User: The target is a stress-response A/B barrel domain-containing protein from Eurotiales.

Target sequence: MGIIHIVMIEFKAEVTTEQIEDVYSRHLALKDLCVRSDSKKPYITNQMAGKDISVENLSGGFTHIFIEEFDNIEDRNYYLKEDSAHAEFGKVVENLVKSAQVNDFIPGGI

Starting minibinder: RSRTERLFEFHGRVLEAPLRRGEFSEEDLEEYAERILRFMERYDPKNPELIEREYEKLRRMIREYFASQ

This is the structural model for those sequences.
């Protein structure tokens, strides 16, 4: 069963469009950079990101969404807790973020 | 600095963590650097000379680390 990891971000007011584009670029690189330490192989199966374009005033203040997909829970846990590329990405982003919301789900899981 | 240079700086920081932990062989890290190269070629195809220059810096970092072991 695949796992979908969703991060919704509101950047701090002083963060520029260029900085947001830089974050987007670094996020794109993670699919190639995130590897398991035992196999040395990539394990993120899909990713996407973008600016919110909803029109119902229900976005909760979040303006940007970043998504990773994994084959299983073990890979998702490794990404969050062990992966050095993810950790370095987190360092770049942490000083830019006003608020974030994370939701993980298995497609079809009710 | 250009986006390409910033991305290579990020990639260098990512490589430093595996080098410090000793979890990856020289061959593993060369393969990793090639994945970085292929990503950068897709991401910024208009700057092949800059990409090659930055890629060679990553390869040099890997070689020098293992030569010092």

Expert: All structures and outcomes here are computed predictions, untested by experiment.

User: The starting design is the baseline. Its V14 rests against target A85 and E88, while its R35 hydrogen-bonds to the target's K40 backbone and touches P42. Should I expect V14Y/R35Y to boost binding?

Expert: No, expect a steep decline. The variant has no reliable pose. Either bulky ring might fit poorly, but the pair cannot show which replacement is responsible.

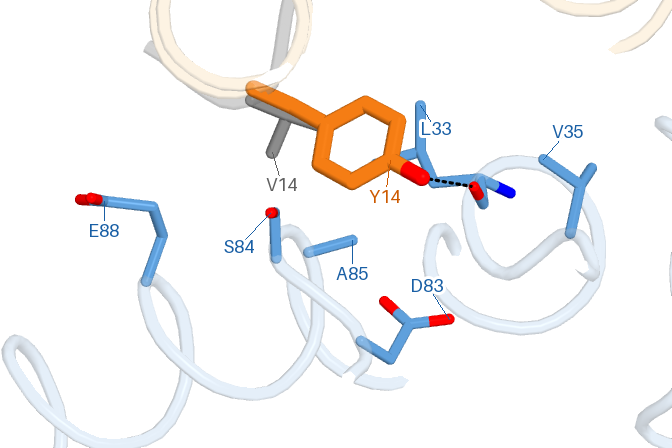
V14Y near target L33, A85 and E88, with the old side chain gray, the new one orange and target residues blue. The close-ups each come from a single predicted structure, whose polar contacts are dashed; the text follows the consensus of the predictions, so the two can differ.

User: Does R35Y alone, replacing that contact with target K40 and P42, confer improved recognition?

Expert: No, predicted recognition worsens greatly, and the binder's placement is uncertain. A rigid, neutral ring probably cannot reproduce arginine's flexible reach to the target backbone.

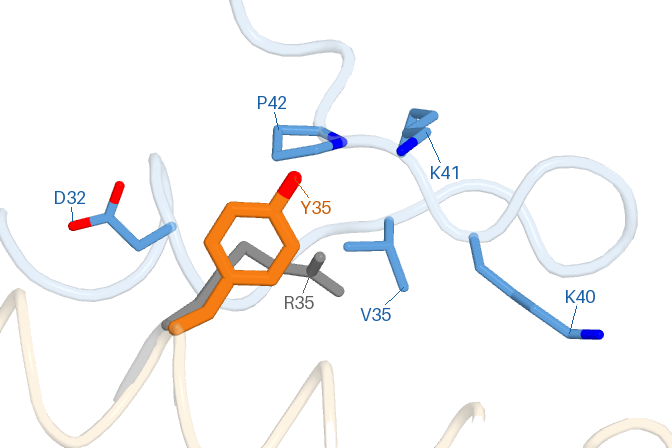
R35Y beside target D32, K40 and P42.

User: Binder R42 forms a salt bridge with target D32, and binder Y43 hydrogen-bonds to target S25. Is R42L/Y43F an upgrade over the baseline?

Expert: No, it's a predicted downgrade, with no dependable pose. Both replacements remove the groups that make those polar contacts, which may explain the loss, though their effects cannot be separated.

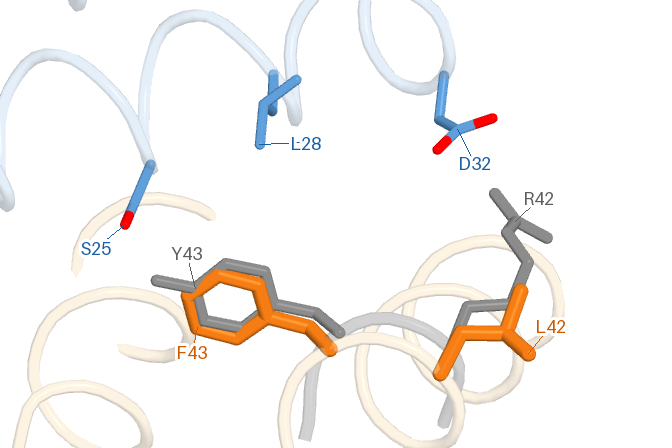
R42L/Y43F with target S25, L28 and D32.

User: Binder F39 lies against target L28, A29 and D32. Would the F39Y variant bind weaker than the baseline, or stronger?

Expert: Weaker, according to the prediction. Its contacts are unresolved, but the added hydroxyl may lack room or a partner against this target helix.

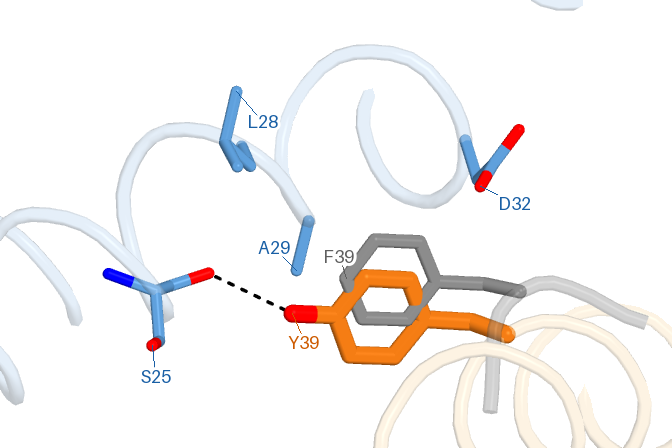
F39Y facing target L28, A29 and D32.

User: At that same patch, how does F39L fare compared with the baseline?

Expert: It is predicted to fare worse, without settling into a clear pose. Leucine is still hydrophobic, but its shorter, branched shape may cover the patch less well.

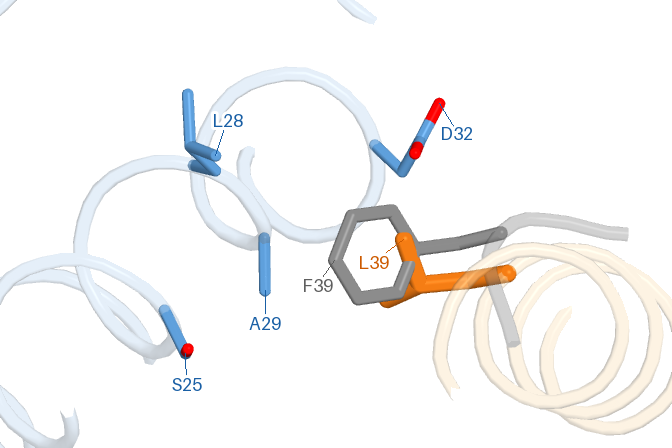
F39L facing target L28, A29 and D32.

User: Back at binder R35, which reaches target K40 and P42, should I expect R35N to boost binding?

Expert: No, expect a large decline. No trustworthy pose emerges. Asparagine can donate hydrogen bonds, but it is uncharged and probably too short to span the gap.

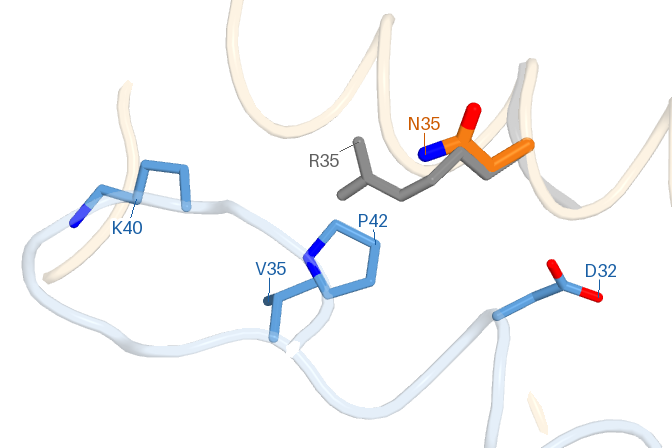
R35N near target D32, K40 and P42.

User: Does R35M, at the same site, confer improved recognition?

Expert: No, modelled recognition worsens, though less than with asparagine or tyrosine. The pose is again uncertain. Methionine's long, flexible chain may preserve some packing while giving up the hydrogen bond.

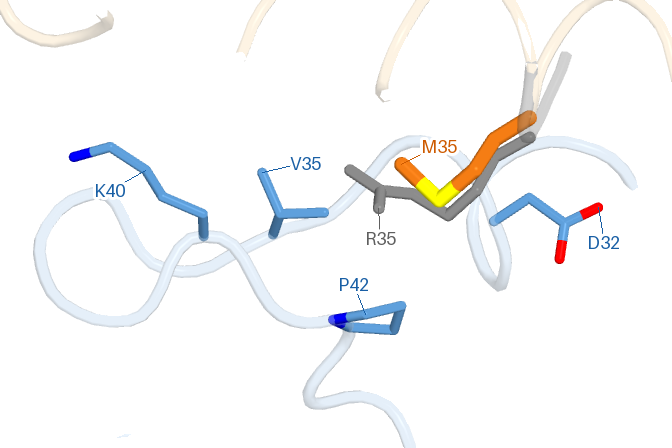
R35M near target D32, K40 and P42.

User: Is R35K, which keeps the positive charge at that site, an upgrade?

Expert: No, it's a major predicted downgrade, with no reliable placement. Charge alone seems insufficient. Arginine's flat guanidinium group probably offers a combination of packing and hydrogen-bond geometry that lysine lacks.

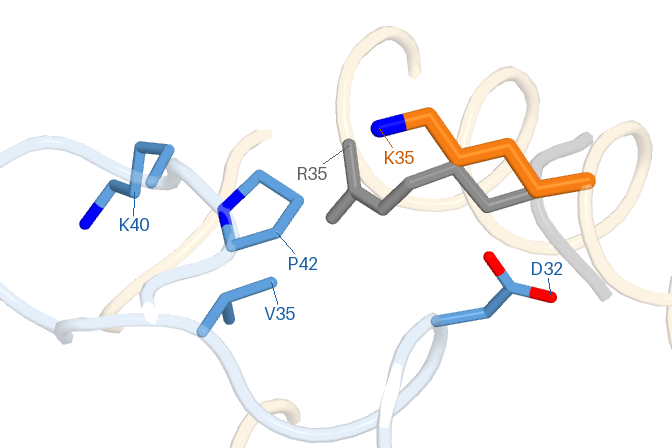
R35K near target D32, K40 and P42.

User: Binder V14 sits against target A85 and E88. Would V14R bind weaker than the baseline, or stronger?

Expert: Much weaker is the prediction, and its contacts cannot be assigned. Arginine could in principle pair with target E88, but it may be too large for the space valine fills.

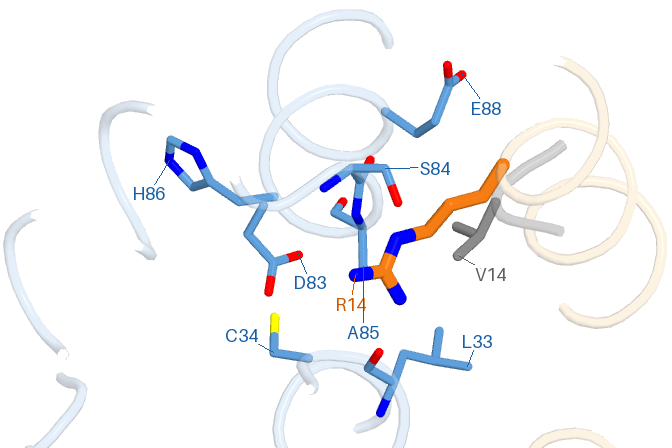
V14R laid onto the earlier design's pose, near target L33, A85 and E88.

User: Binder R21, in the first helix, only grazes target S84. Could you describe briefly how R21K fares?

Expert: It is predicted to fare far better, and becomes the baseline. K21 itself only brushes target E82. Elsewhere, binder R6 gains a backbone hydrogen bond with target R26, and binder F10 and V14 gain packing against target V92 and L33, respectively. Lysine's own contact does not explain the gain, though it may let the helix seat more closely.

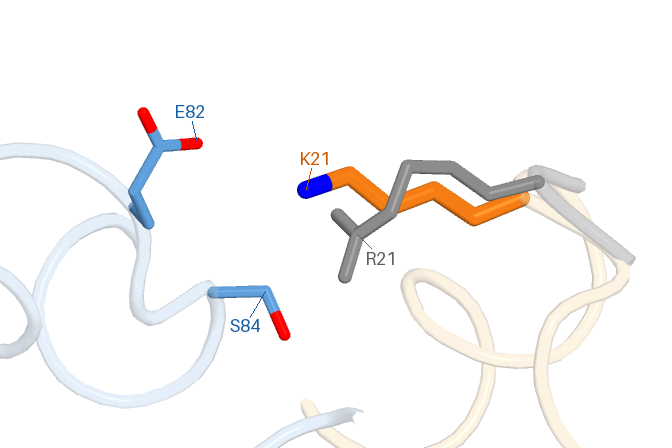
R21K beside target E82 and S84.

User: With R21K carried forward, binder F39 still touches target L28, A29 and D32. Should I expect F39L to boost binding now?

Expert: No, expect a sharp decline. L39 keeps only target A29. Binder R6 also loses its backbone hydrogen bond with target R26, and binder F10 loses target L33, suggesting that poorer packing on the second helix unsettles the first.

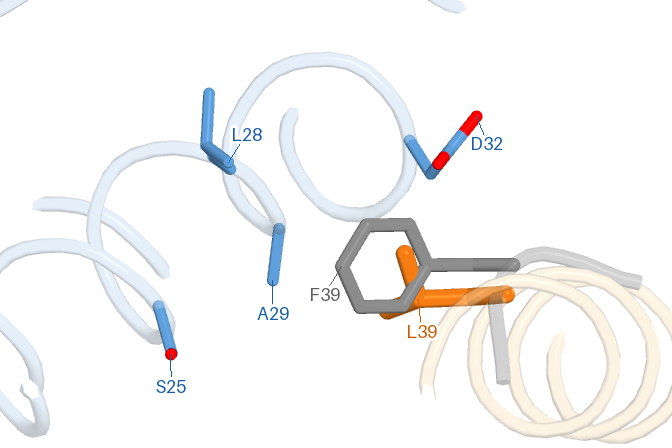
F39L with target S25, L28, A29 and D32.

User: Binder Y32 hydrogen-bonds to the target's L33 backbone and lies against L33 and V35. Does Y32R/F39L, which also alters the patch at target A29, confer improved recognition?

Expert: No, predicted recognition worsens greatly, leaving no clear pose. F39L is already costly alone, so this says little about Y32R.

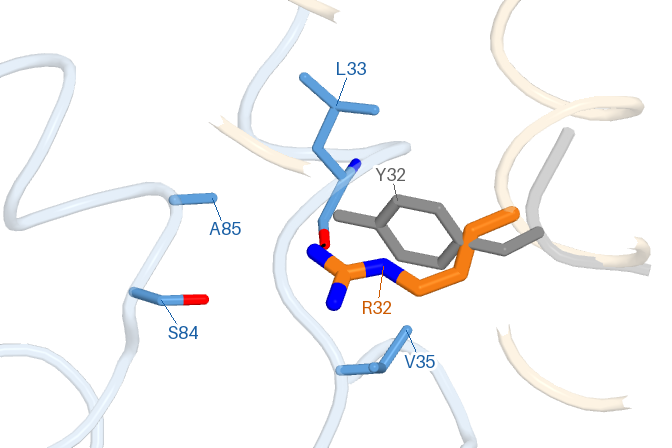
Y32R near target L33 and V35.

User: In this baseline, binder Y43 simply leans on target S25. Is Y43E an upgrade?

Expert: No, it's a large predicted downgrade. Binder E43 and R3 both hydrogen-bond to target S25, but R3 loses its salt bridge with target E21, and binder R35 and F39 lose their packing against target D32. The new hydrogen bonds apparently cannot compensate.

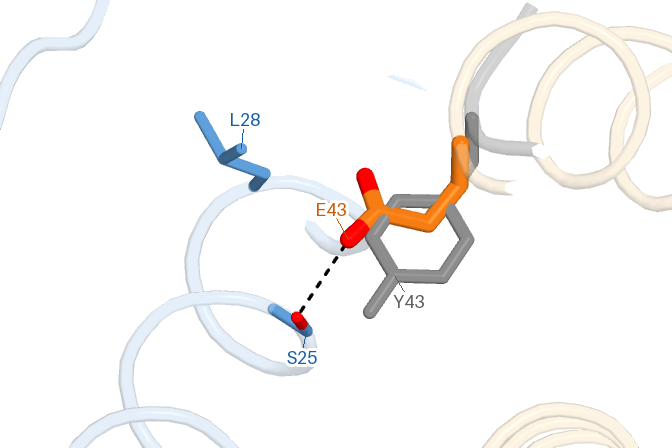
Y43E beside target S25 and L28.

User: Binder Y32 holds target L33 and V35, while binder M40 makes no consistent target contact. Would Y32I/M40L bind weaker or stronger?

Expert: It is expected to bind far more weakly. I32 scarcely reaches those residues and loses the hydrogen bond, while L40 still has no lasting contact. Binder R13 and F24 gain packing, but the salt bridge to target E21 and packing on target D32 are lost. Losing tyrosine's reach is a plausible cause, although M40L could disturb the binder's core.

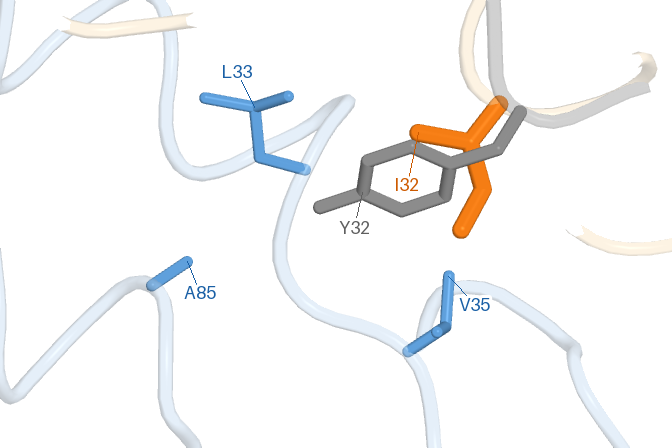
Y32I near target L33, V35 and A85.

User: Binder R3 forms that salt bridge with target E21. How does R3L fare against the baseline?

Expert: It fares much worse in the prediction. L3 rests on target D22 instead. Binder Y43 regains its hydrogen bond to target S25, but binder R6, V14 and R35 lose contacts with target R26, L33 and D32, respectively. A hydrophobic residue probably suits this acidic patch poorly and shifts the binder.

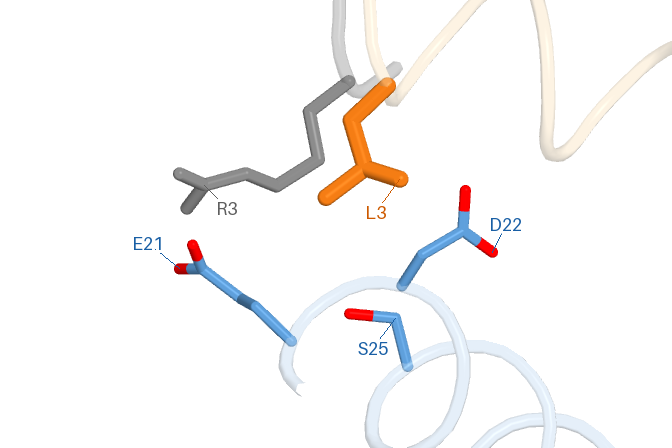
R3L beside target E21, D22 and S25.

User: Binder Y32 contacts target L33 and V35, and binder Y43 touches target S25. Should I expect Y32R/Y43F to boost binding?

Expert: No, expect a large drop. R32 keeps the backbone hydrogen bond and the contact with target V35, but stops packing against L33. F43 still touches target S25. The binder's R3 salt bridge and R35 packing on target D32 also disappear. Poorer coverage of target L33 may matter, but neither replacement is isolated.

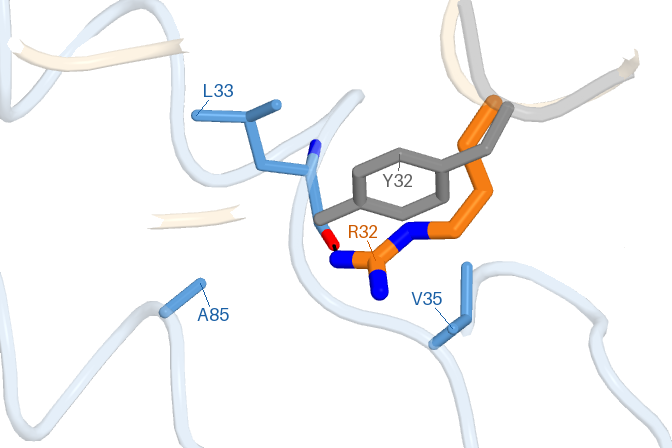
Y32R with target L33, V35 and A85.

User: Binder P18 just skims target S84, and binder F39 covers target L28, A29 and D32. Does P18Q/F39Q confer improved recognition?

Expert: Yes, predicted recognition improves, making this the baseline. Q18 lightly touches target L33, S84 and A85, while Q39 keeps A29 and D32. Binder K21 gains a hydrogen bond to target Y78, and binder R6 adds packing against target E18. Binder E23 switches its hydrogen bond from target K40 to S37, and the salt bridge to target E21 is lost.

Removing proline may relax the first helix, and glutamine may suit the partly polar patch around target D32. Neither replacement can be credited alone.

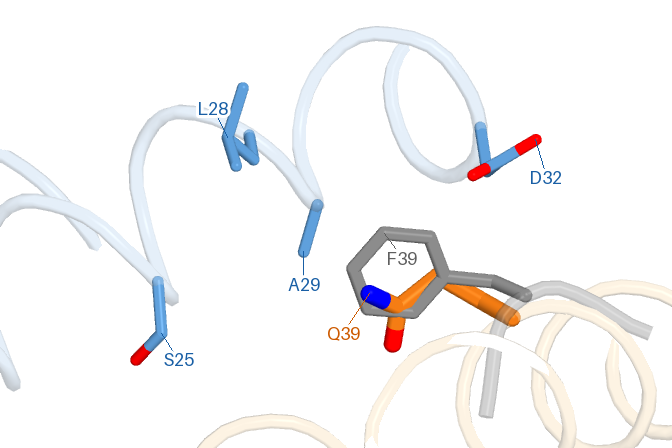
F39Q facing target L28, A29 and D32.

User: Which design is best overall?

Expert: The one carrying P18Q/R21K/F39Q, which is predicted to bind far better than the start and has a confidently modelled interface.

Final sequence: RSRTERLFEFHGRVLEAQLRKGEFSEEDLEEYAERILRQMERYDPKNPELIEREYEKLRRMIREYFASQ

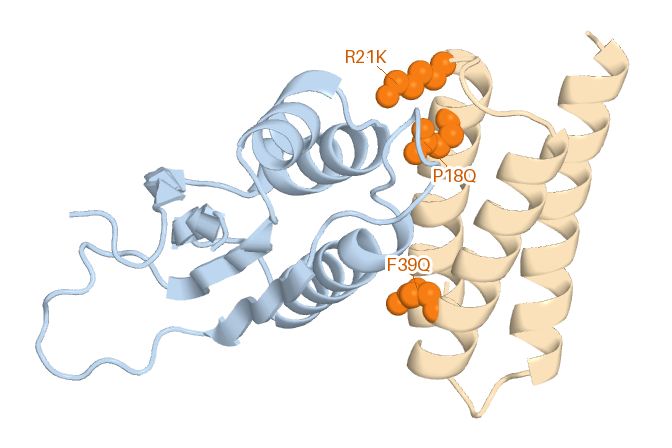
The final complex, with the target pale blue, the binder pale orange and the P18Q/R21K/F39Q side chains as orange spheres.

User: What does this target want from a binder?

Expert: The predictions favor close packing around target L33, supplied by binder F10, H11, V14, Y32 and I36, with binder F24 covering nearby target V35. Around that center, binder R6 pairs with target E18 and D22, binder R13 with target E88, and binder R42 with target D32. Several of these positions are never varied, so their importance is inferred from contacts.

On the binder, the predictions favor a compact hydrophobic residue at 14, lysine over arginine at 21, and arginine at 35 to reach the target backbone. They favor glutamines at 18 and 39 as a pair, and keeping the tyrosines at 32 and 43, though the evidence at 32 comes only from combined replacements.

They argue against arginine at 14, leucine at 3, leucine or tyrosine at 39, glutamate at 43, and replacing R35 even with lysine. Keeping a charge or adding a hydrogen bond seems insufficient when the surrounding fit suffers.